# Designing a minibinder against a Burkholderia DUF2591 protein

The target was a DUF2591 domain-containing protein from Burkholderia, possibly represented here by a single domain.

Target sequence: MPPMRTDDLDSRELDYWTARALARDDLPIAFVALEPALVVTFSNGTAARMDARFAPSSRWADATDVLDRLIDVRSARDAHGTLSCVATFDADGTACAAREGHGSGPNLRTALLRAFVRARFGDEVEAMPGEPHVVRHGKLTRHEQGEPIPPHGPRDAEPEPNTIGSLPRQ

Its site combined a helical surface, bearing the hydrophobic W60, L67 and L108 and the charged D65, D68 and R109, with a strand running from I71 to S75. The binder was a 70-residue miniprotein.

Starting sequence: GLYAPYTPRPYEDEDGDELIRLEFRVYDADGELLRTFNLNFYGEPPFTEEDLRELARAEIEKVKAERAAQ

Predicted starting complex, target first:
């Protein structure tokens, strides 16, 4: 499988490499399912995470761990409507050295995720594997246990009473 | 319920360069601050209103998840 350019990542490929970029090298990350959406188990050393659908390319709710690492960002939109950004991230969530990444896309979420992946892995990444697997220290092994795929469709359609855009007025 | 306003504020980085900080804060119904989340932008943040609404909801869900785990 040929490598992919980081700025060409989209959809599940972007979701996959975002998950890979979030994971610490010394902790395993499990890709329990790859279709129709990613189901991922992260390890972090504080609390176990359950297997969960992970789609930051289409939902900000799944991108918040990336935003938690975001130190600053500079963006611009060109004459064709392409948004580009240069963003600085806390490299692995341990407050080590900050890393800068560049990304572009049709919207900020896509550009920022591409920048995050580029900050960790550079301008190119390998093609997304086709089978469930575990990654640790950059090495892939086959995932041995099949788990039911969690329901797709978080509660993002719930009403949002008195949120967003309100100034803090008490 | 929980609510999560945001406030854009001017801010200086450690080199003295000016930026805009978007401050999201999650409050409970009594006005108790439960979570602060900040984003720093050089220049005008290119968020749509829908992006900001979705981000505020995501921060509310993080608070709910933390409370459920306690």
């Amino acid at each position: 499988m040929p490598p992919m350019r980081t700025d060409d990542l989209d959809s599940r490929e972007l979701d996959y490499w975002t998950a890979r970029a979030l994971a610490r090298d010394d902790l395993p990350i499990a890709f329990v399912a790859l279709e129709p959406a990613l189901v991922v188990t992260f390890s972090n050393g504080t609390a176990a995470r359950m297997d969960a659908r992970f789609a930051p390319s289409s939902r900000w709710a799944d991108a918040t761990d990336v935003l938690d690492r975001l130190i600053d960002v500079r963006s611009a939109r060109d004459a064709h409507g392409t948004l580009s950004c240069v963003a600085t991230f806390d490299a692995d969530g341990t407050a080590c050295a900050a890393r800068e990444g560049h990304g572009s896309g049709p919207n900020l979420r896509t550009a920022l995720l591409r920048a995050f992946v580029r900050a960790r892995f550079g301008d190119e990444v390998e093609a997304m594997p086709g089978e469930p697997h575990v990654v640790r220290h950059g090495k892939l092994t086959r995932h041995e246990q099949g788990e039911p795929i969690p329901p797709h469709g978080p509660r993002d359609a719930e009403p949002e009473p008195n949120t967003i855009g309100s100034l803090p007025r008490q | 319920g929980l609510y999560a306003p945001y406030t854009p504020r001017p801010y200086e980085d450690e080199d003295g360069d000016e930026l805009i900080r978007l401050e999201f804060r999650v409050y409970d119904a009594d006005g108790e601050l439960l979570r602060t989340f900040n984003l720093n932008f050089y220049g005008e943040p290119p968020f749509t209103e829908e992006d900001l609404r979705e981000l505020a909801r995501a921060e509310i869900e993080k608070v709910k998840a933390e409370r459920a785990a306690q």

The binder's third strand paired with the target strand at V73, while its helix lay against target W60, A61 and T64. All structures and outcomes were computed rather than measured, with a model's interface score standing in for binding. Each trial altered the best binder so far, called the parent sequence.

Trial 1. F37N, in the binder's third strand, was inferior by the score. F37 had packed against target L67, and the variant could not be placed on the target with confidence. Exchanging an aromatic ring for a small amide probably removed hydrophobic contact that this parent sequence relied on, and the change was dropped.

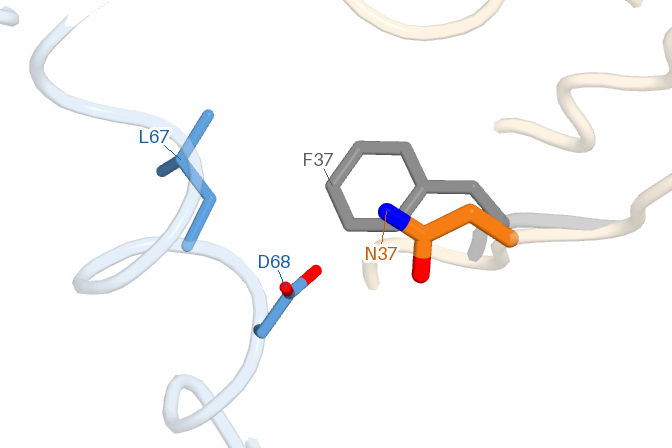
F37N overlaid on the earlier pose near target L67 and D68, with the old side chain gray, the new one orange and target residues blue. In every panel, a dashed line is a polar contact in that particular model; a bond that most other predictions lack is treated as absent in the text.

Trial 2. P5V, in the first strand, was superior by the score and entered the parent sequence. Neither residue made steady contact with the target, so the interface did not explain the gain. Valine generally suits a strand better than proline, which lacks a backbone hydrogen-bond donor, so the benefit may have lain in the binder's own fold.

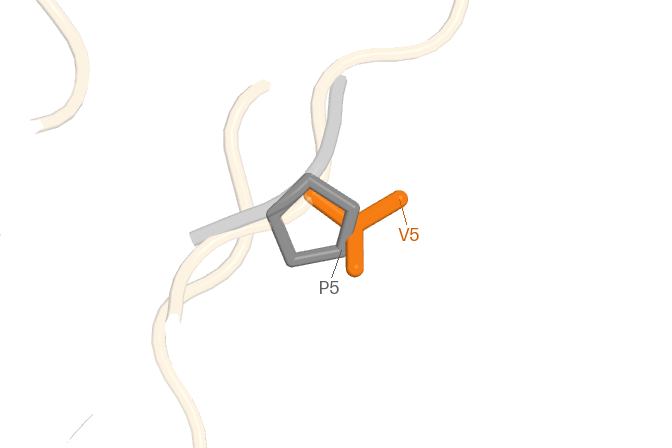
P5V, with no target residue close enough to be drawn.

Trial 3. D30V in a loop and I60T in the helix together gave an inferior score. Position 30 had no stable target contact in either form. Binder I60 had packed on target I164, whereas the smaller, more polar threonine only grazed target N162, and binder R57 also lost its hold on I164. These losses may have contributed, but so could the loop change. Neither change was kept.

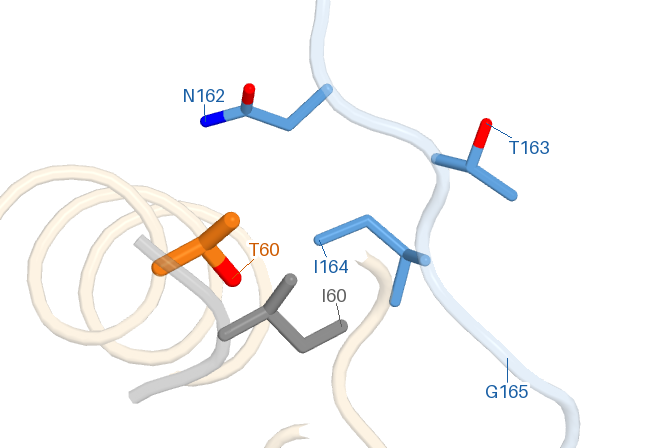
I60T beside target N162, T163, I164 and G165.

Trial 4. With A4K in the first strand and L55Y in the helix, the score was far inferior, and no reliable pose emerged. Binder A4 had only brushed target I164, but L55 had packed against target W60 and L67. A larger, hydroxyl-bearing ring may have fitted poorly there, although the lysine's effect could not be separated. The parent sequence stood.

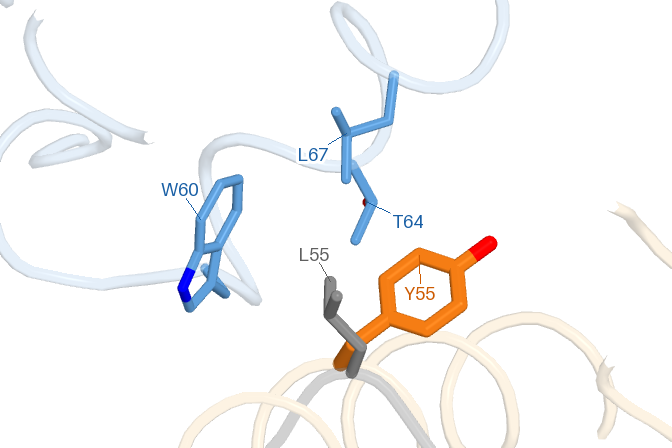
L55Y overlaid on the earlier pose near target W60, T64 and L67.

Trial 5. The pair N40F and Y42D was far inferior by the score and was discarded. Binder N40, in the third strand, had hydrogen-bonded to the backbone of target I71 and packed on D72. Y42, in the next loop, had lain against target D72 and R74, and both residues had formed backbone hydrogen bonds with V73. The variant had no dependable pose. Phenylalanine offers no side-chain hydrogen bond, and aspartate would bring negative charge near D72, so either could have disturbed the pairing.

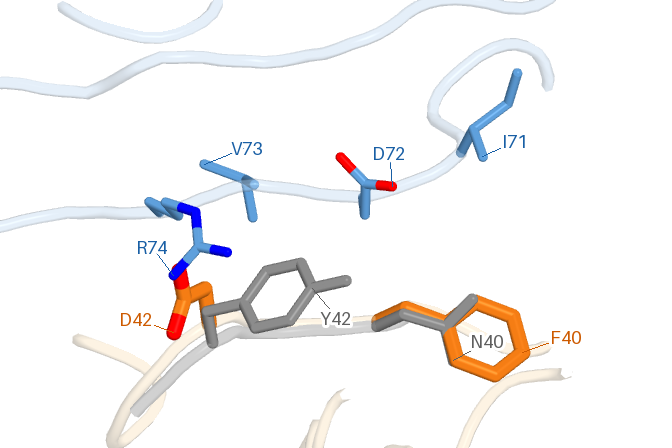
N40F and Y42D overlaid on the earlier pose along target I71, D72, V73 and R74.

Trial 6. Two helix changes, A56K and V63A, proved superior by the score and were carried forward. Binder A56 had packed on target I164, but K56 had no steady partner, nor did either residue at position 63. The pose shifted, and binder R53 and R57 also left I164. The contacts did not account for the gain, but they suggested that I164 was dispensable, weakening that explanation of trial 3.

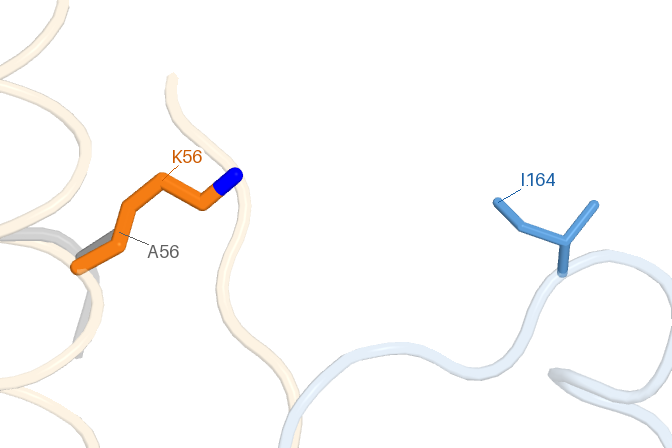
A56K near target I164.

Trial 7. D15N in a loop and A65E in the helix yielded a superior score, and both joined the parent sequence. The pose moved again, but neither position touched the target consistently before or after, leaving the improvement unexplained.

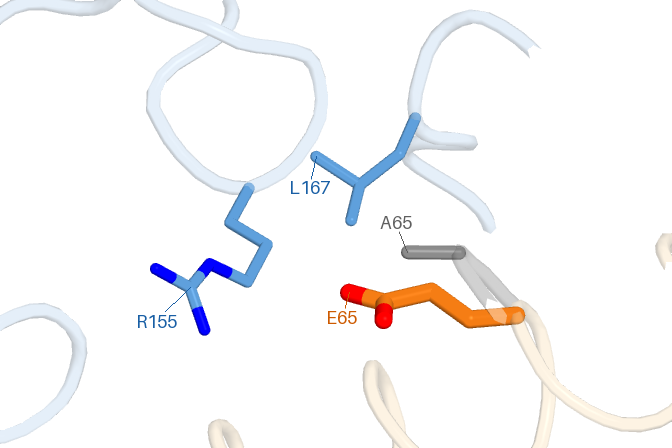
A65E near target R155 and L167.

Trial 8. N38S in the third strand, combined with F47L in the loop before the helix, was superior by the score. Position 38 stayed free of steady target contacts. Binder F47 had packed on target W60 and L108, while leucine kept only L108, and in the shifted pose binder K62 lost its hydrogen bond to target T64. A smaller hydrophobic residue apparently sufficed at position 47, though neither change could be credited alone. Both were retained.

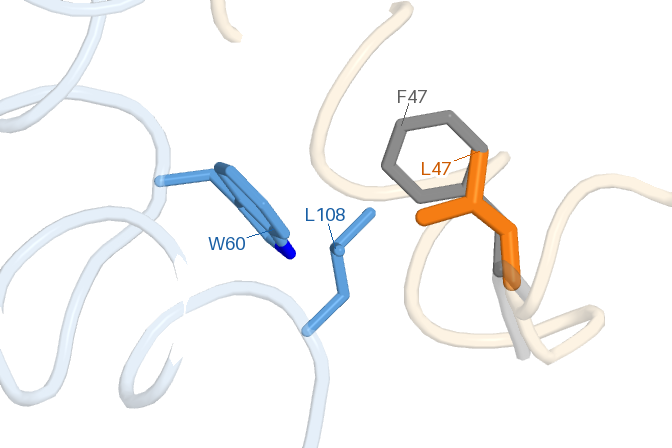
F47L beside target W60 and L108.

Trial 9. The score for Y42L, L47E and L55M together was far inferior, and the changes were rejected. The original binder residues had packed on target D72 and R74, on L108 and on W60, respectively. The model found no convincing placement for the variant. A glutamate beside nonpolar L108 was a plausible liability, but so were the loss of the tyrosine ring and the more flexible methionine.

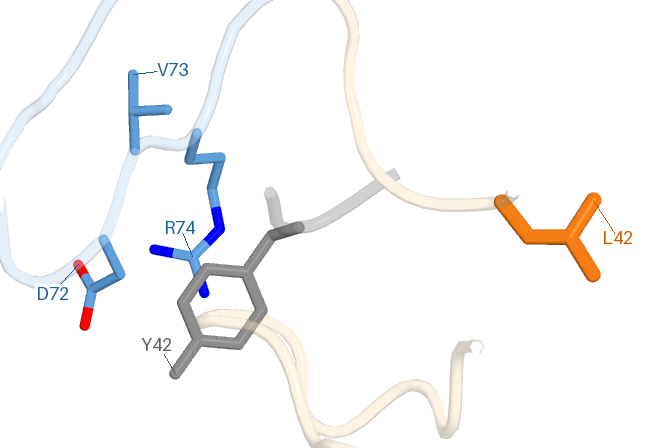
Y42L overlaid on the earlier pose near target D72, V73 and R74.

Trial 10. F37L, E54W and L55E made a variant far inferior by the score, with an uncertain pose. In the parent sequence, which was kept, F37 packed on target L67, while the helix residues E54 and L55 lay against target W60. E54 also formed a salt bridge with target R109. Tryptophan could not supply that charge, and glutamate at 55 put a charge in place of hydrophobic packing. Either might have hurt, as might the smaller residue at 37.

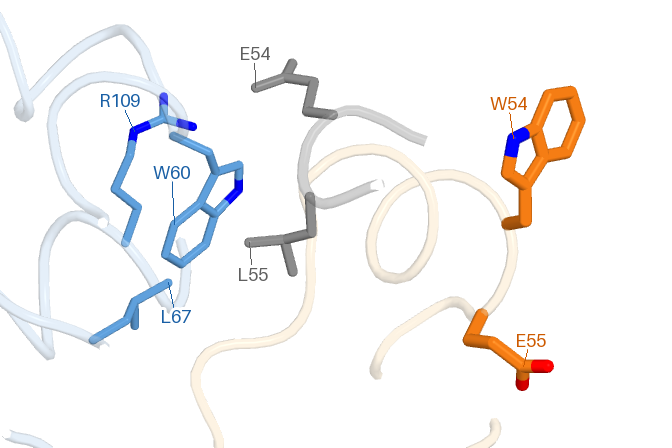
E54W and L55E overlaid on the earlier pose near target W60, L67 and R109.

Trial 11. L55A alone was far inferior by the score and was not adopted. Binder L55 had packed on target W60, and shortening it to a methyl group left no trustworthy pose. This single change showed that the position mattered to the prediction. Leucine's size and shape probably filled the space beside the tryptophan, and may also have supported the binder's fold.

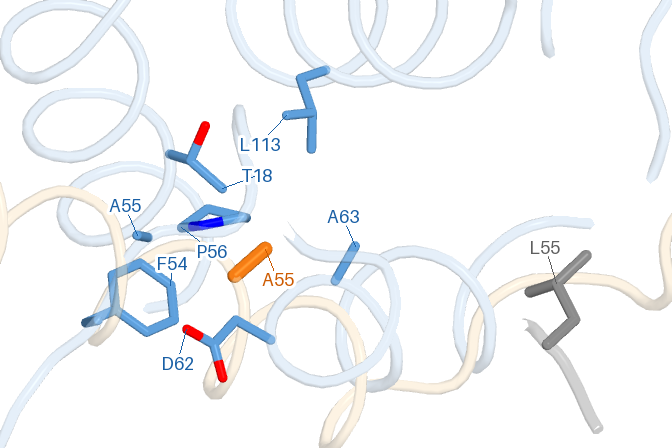
L55A overlaid on the earlier pose, with target residues including F54, A55, P56 and L113.

Trial 12. Combining F37K, N40Q and L55Y produced a far inferior score and no credible pose. Binder F37 had met target L67, N40 had engaged I71, D72 and V73, and L55 had met W60. Glutamine kept the amide but lengthened its reach, lysine brought charge to a hydrophobic contact, and tyrosine added bulk at a sensitive position. Their effects could not be told apart, and all were dropped.

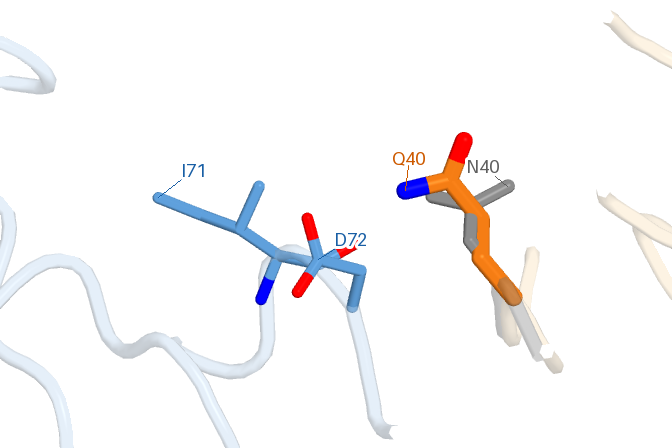
N40Q overlaid on the earlier pose beside target I71 and D72.

Trial 13. L39V in the third strand, with Y42L, was far inferior by the score, so the parent sequence remained. Binder L39 had packed on target L67, but valine met L70 and D72 in a shifted pose. L42 kept contact with target R74 while losing D72 and the backbone bond to V73, and binder N40 lost I71 and D72. Binder K62 also lost its salt bridge to target D68, which now lay near the like charges of binder E59 and E66. The pattern suggested that the strand pairing had loosened.

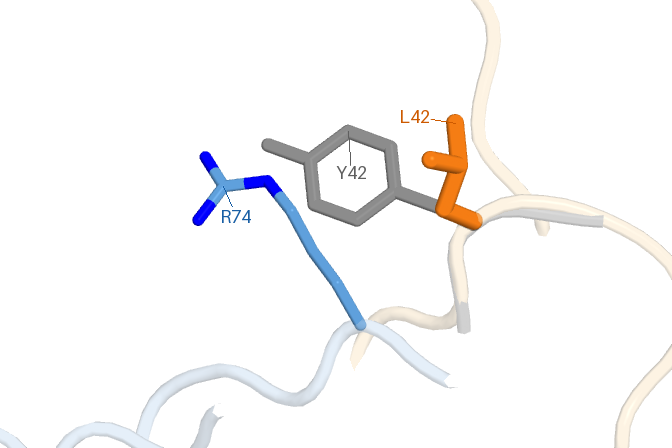
Y42L beside target R74, with the old binder overlaid on the new pose.

Trial 14. The helix changes E54M and E59R were far inferior by the score and were set aside. Methionine preserved the packing on target W60 but gave up the salt bridge to R109. Binder E59 had only skimmed target T64, whereas arginine formed a salt bridge with D68. The pose shifted, however, and binder K62 lost its own bridge to D68. The new ion pair thus seemed merely to replace an old one, leaving the loss of R109 uncompensated.

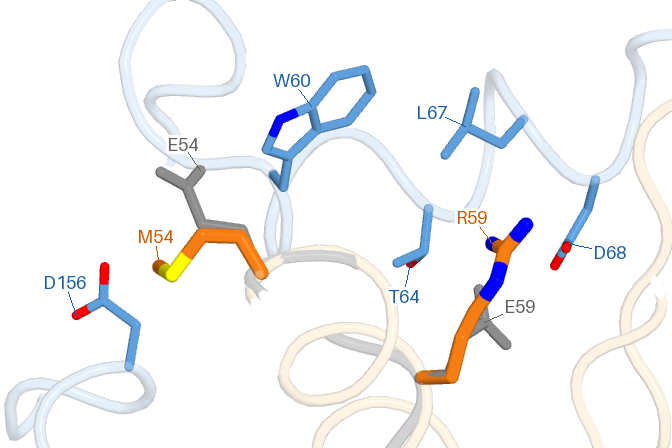
E54M and E59R near target W60, T64, L67 and D68, with the old binder overlaid on the new pose.

Trial 15. E54S with L55E also scored as far inferior, and neither was kept. Both binder positions had packed on target W60, and the variant could not be positioned reliably. Although a glutamate remained in this helical turn, it probably could not stand in for E54 opposite target R109, and it displaced the important leucine.

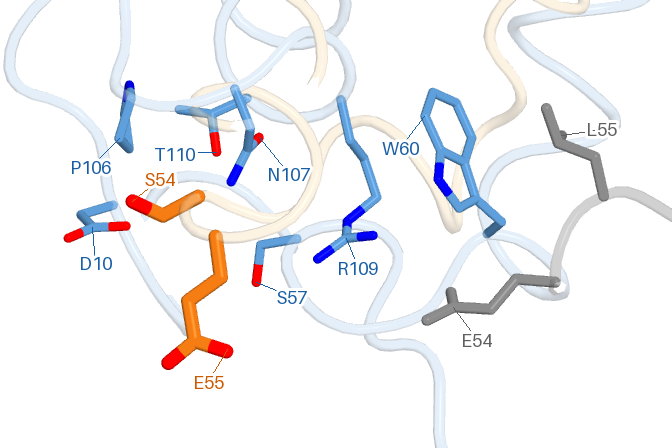
E54S and L55E overlaid on the earlier pose, with target residues including W60 and R109.

Trial 16. F41M, D51Y and E54R were together far inferior by the score and left the parent sequence in place. Binder F41, in the third strand, had packed on target V73 and L108. In the helix, D51 had hydrogen-bonded to target W60, and E54 had paired with R109. No well-defined pose remained. Arginine at 54 would be expected to repel R109, although losing the ring at 41 or the carboxylate at 51 could also have mattered.

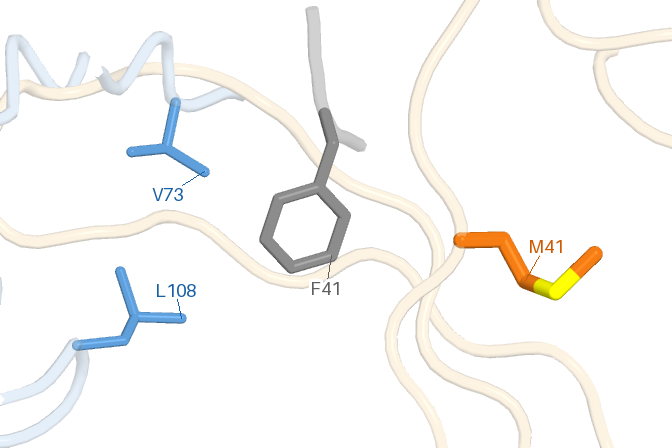
F41M overlaid on the earlier pose near target V73 and L108.

Trial 17. D17E, F37N and E59Q were superior by the score and were adopted. In the second strand, binder D17 had lacked a steady partner, but the longer glutamate formed a salt bridge with target R74. N37 traded packing on target L67 for hydrogen bonds to its backbone and to D68. Q59 lost a slight contact with target T64 and removed a negative charge from the helix. As the pose shifted, binder A58 gained packing on target W60 and K62 on T64, while K62 lost its bridge to D68 and binder E66 approached that like charge. Since F37N alone had been inferior in trial 1, its effect apparently depended on the surrounding sequence, and no single change could take the credit.

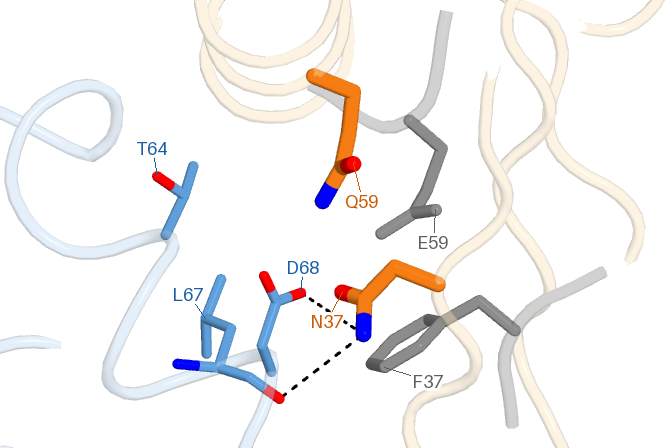
F37N and E59Q near target T64, L67 and D68.

The best design came from trial 17 and carried P5V, D15N, D17E, F37N, N38S, F47L, A56K, E59Q, V63A and A65E. It was far superior to the start by the score, and its interface was predicted with confidence.

Final sequence: GLYAVYTPRPYEDENGEELIRLEFRVYDADGELLRTNSLNFYGEPPLTEEDLRELKRAQIEKAKEERAAQ

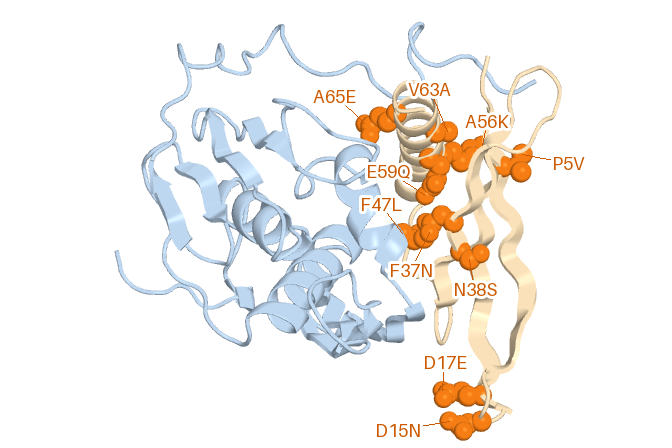
The final complex, with the target pale blue, the binder pale orange and the side chains that differ from the start as orange spheres.

Against this target, the predictions favored a binder strand paired with V73, with N40 supplying a short amide and Y42 an aromatic ring. They favored hydrophobic side chains at binder 39, facing target L67, and at 41 and 47, facing L108. On the helix, they favored leucine at 55 against target W60, flanked by acidic residues at 51, for a hydrogen bond to W60, and at 54, for a salt bridge to R109. Of these positions, only 55 was tested alone.

Around that core, the best prediction used complementary polar groups: binder E17 with target R74, R35 and N37 with D68, and K62 with D65. Contact with target I164 appeared unnecessary. The predictions argued against replacing L55, removing the charge at 54, disturbing the strand pairing, or adding a salt bridge at the expense of existing ones.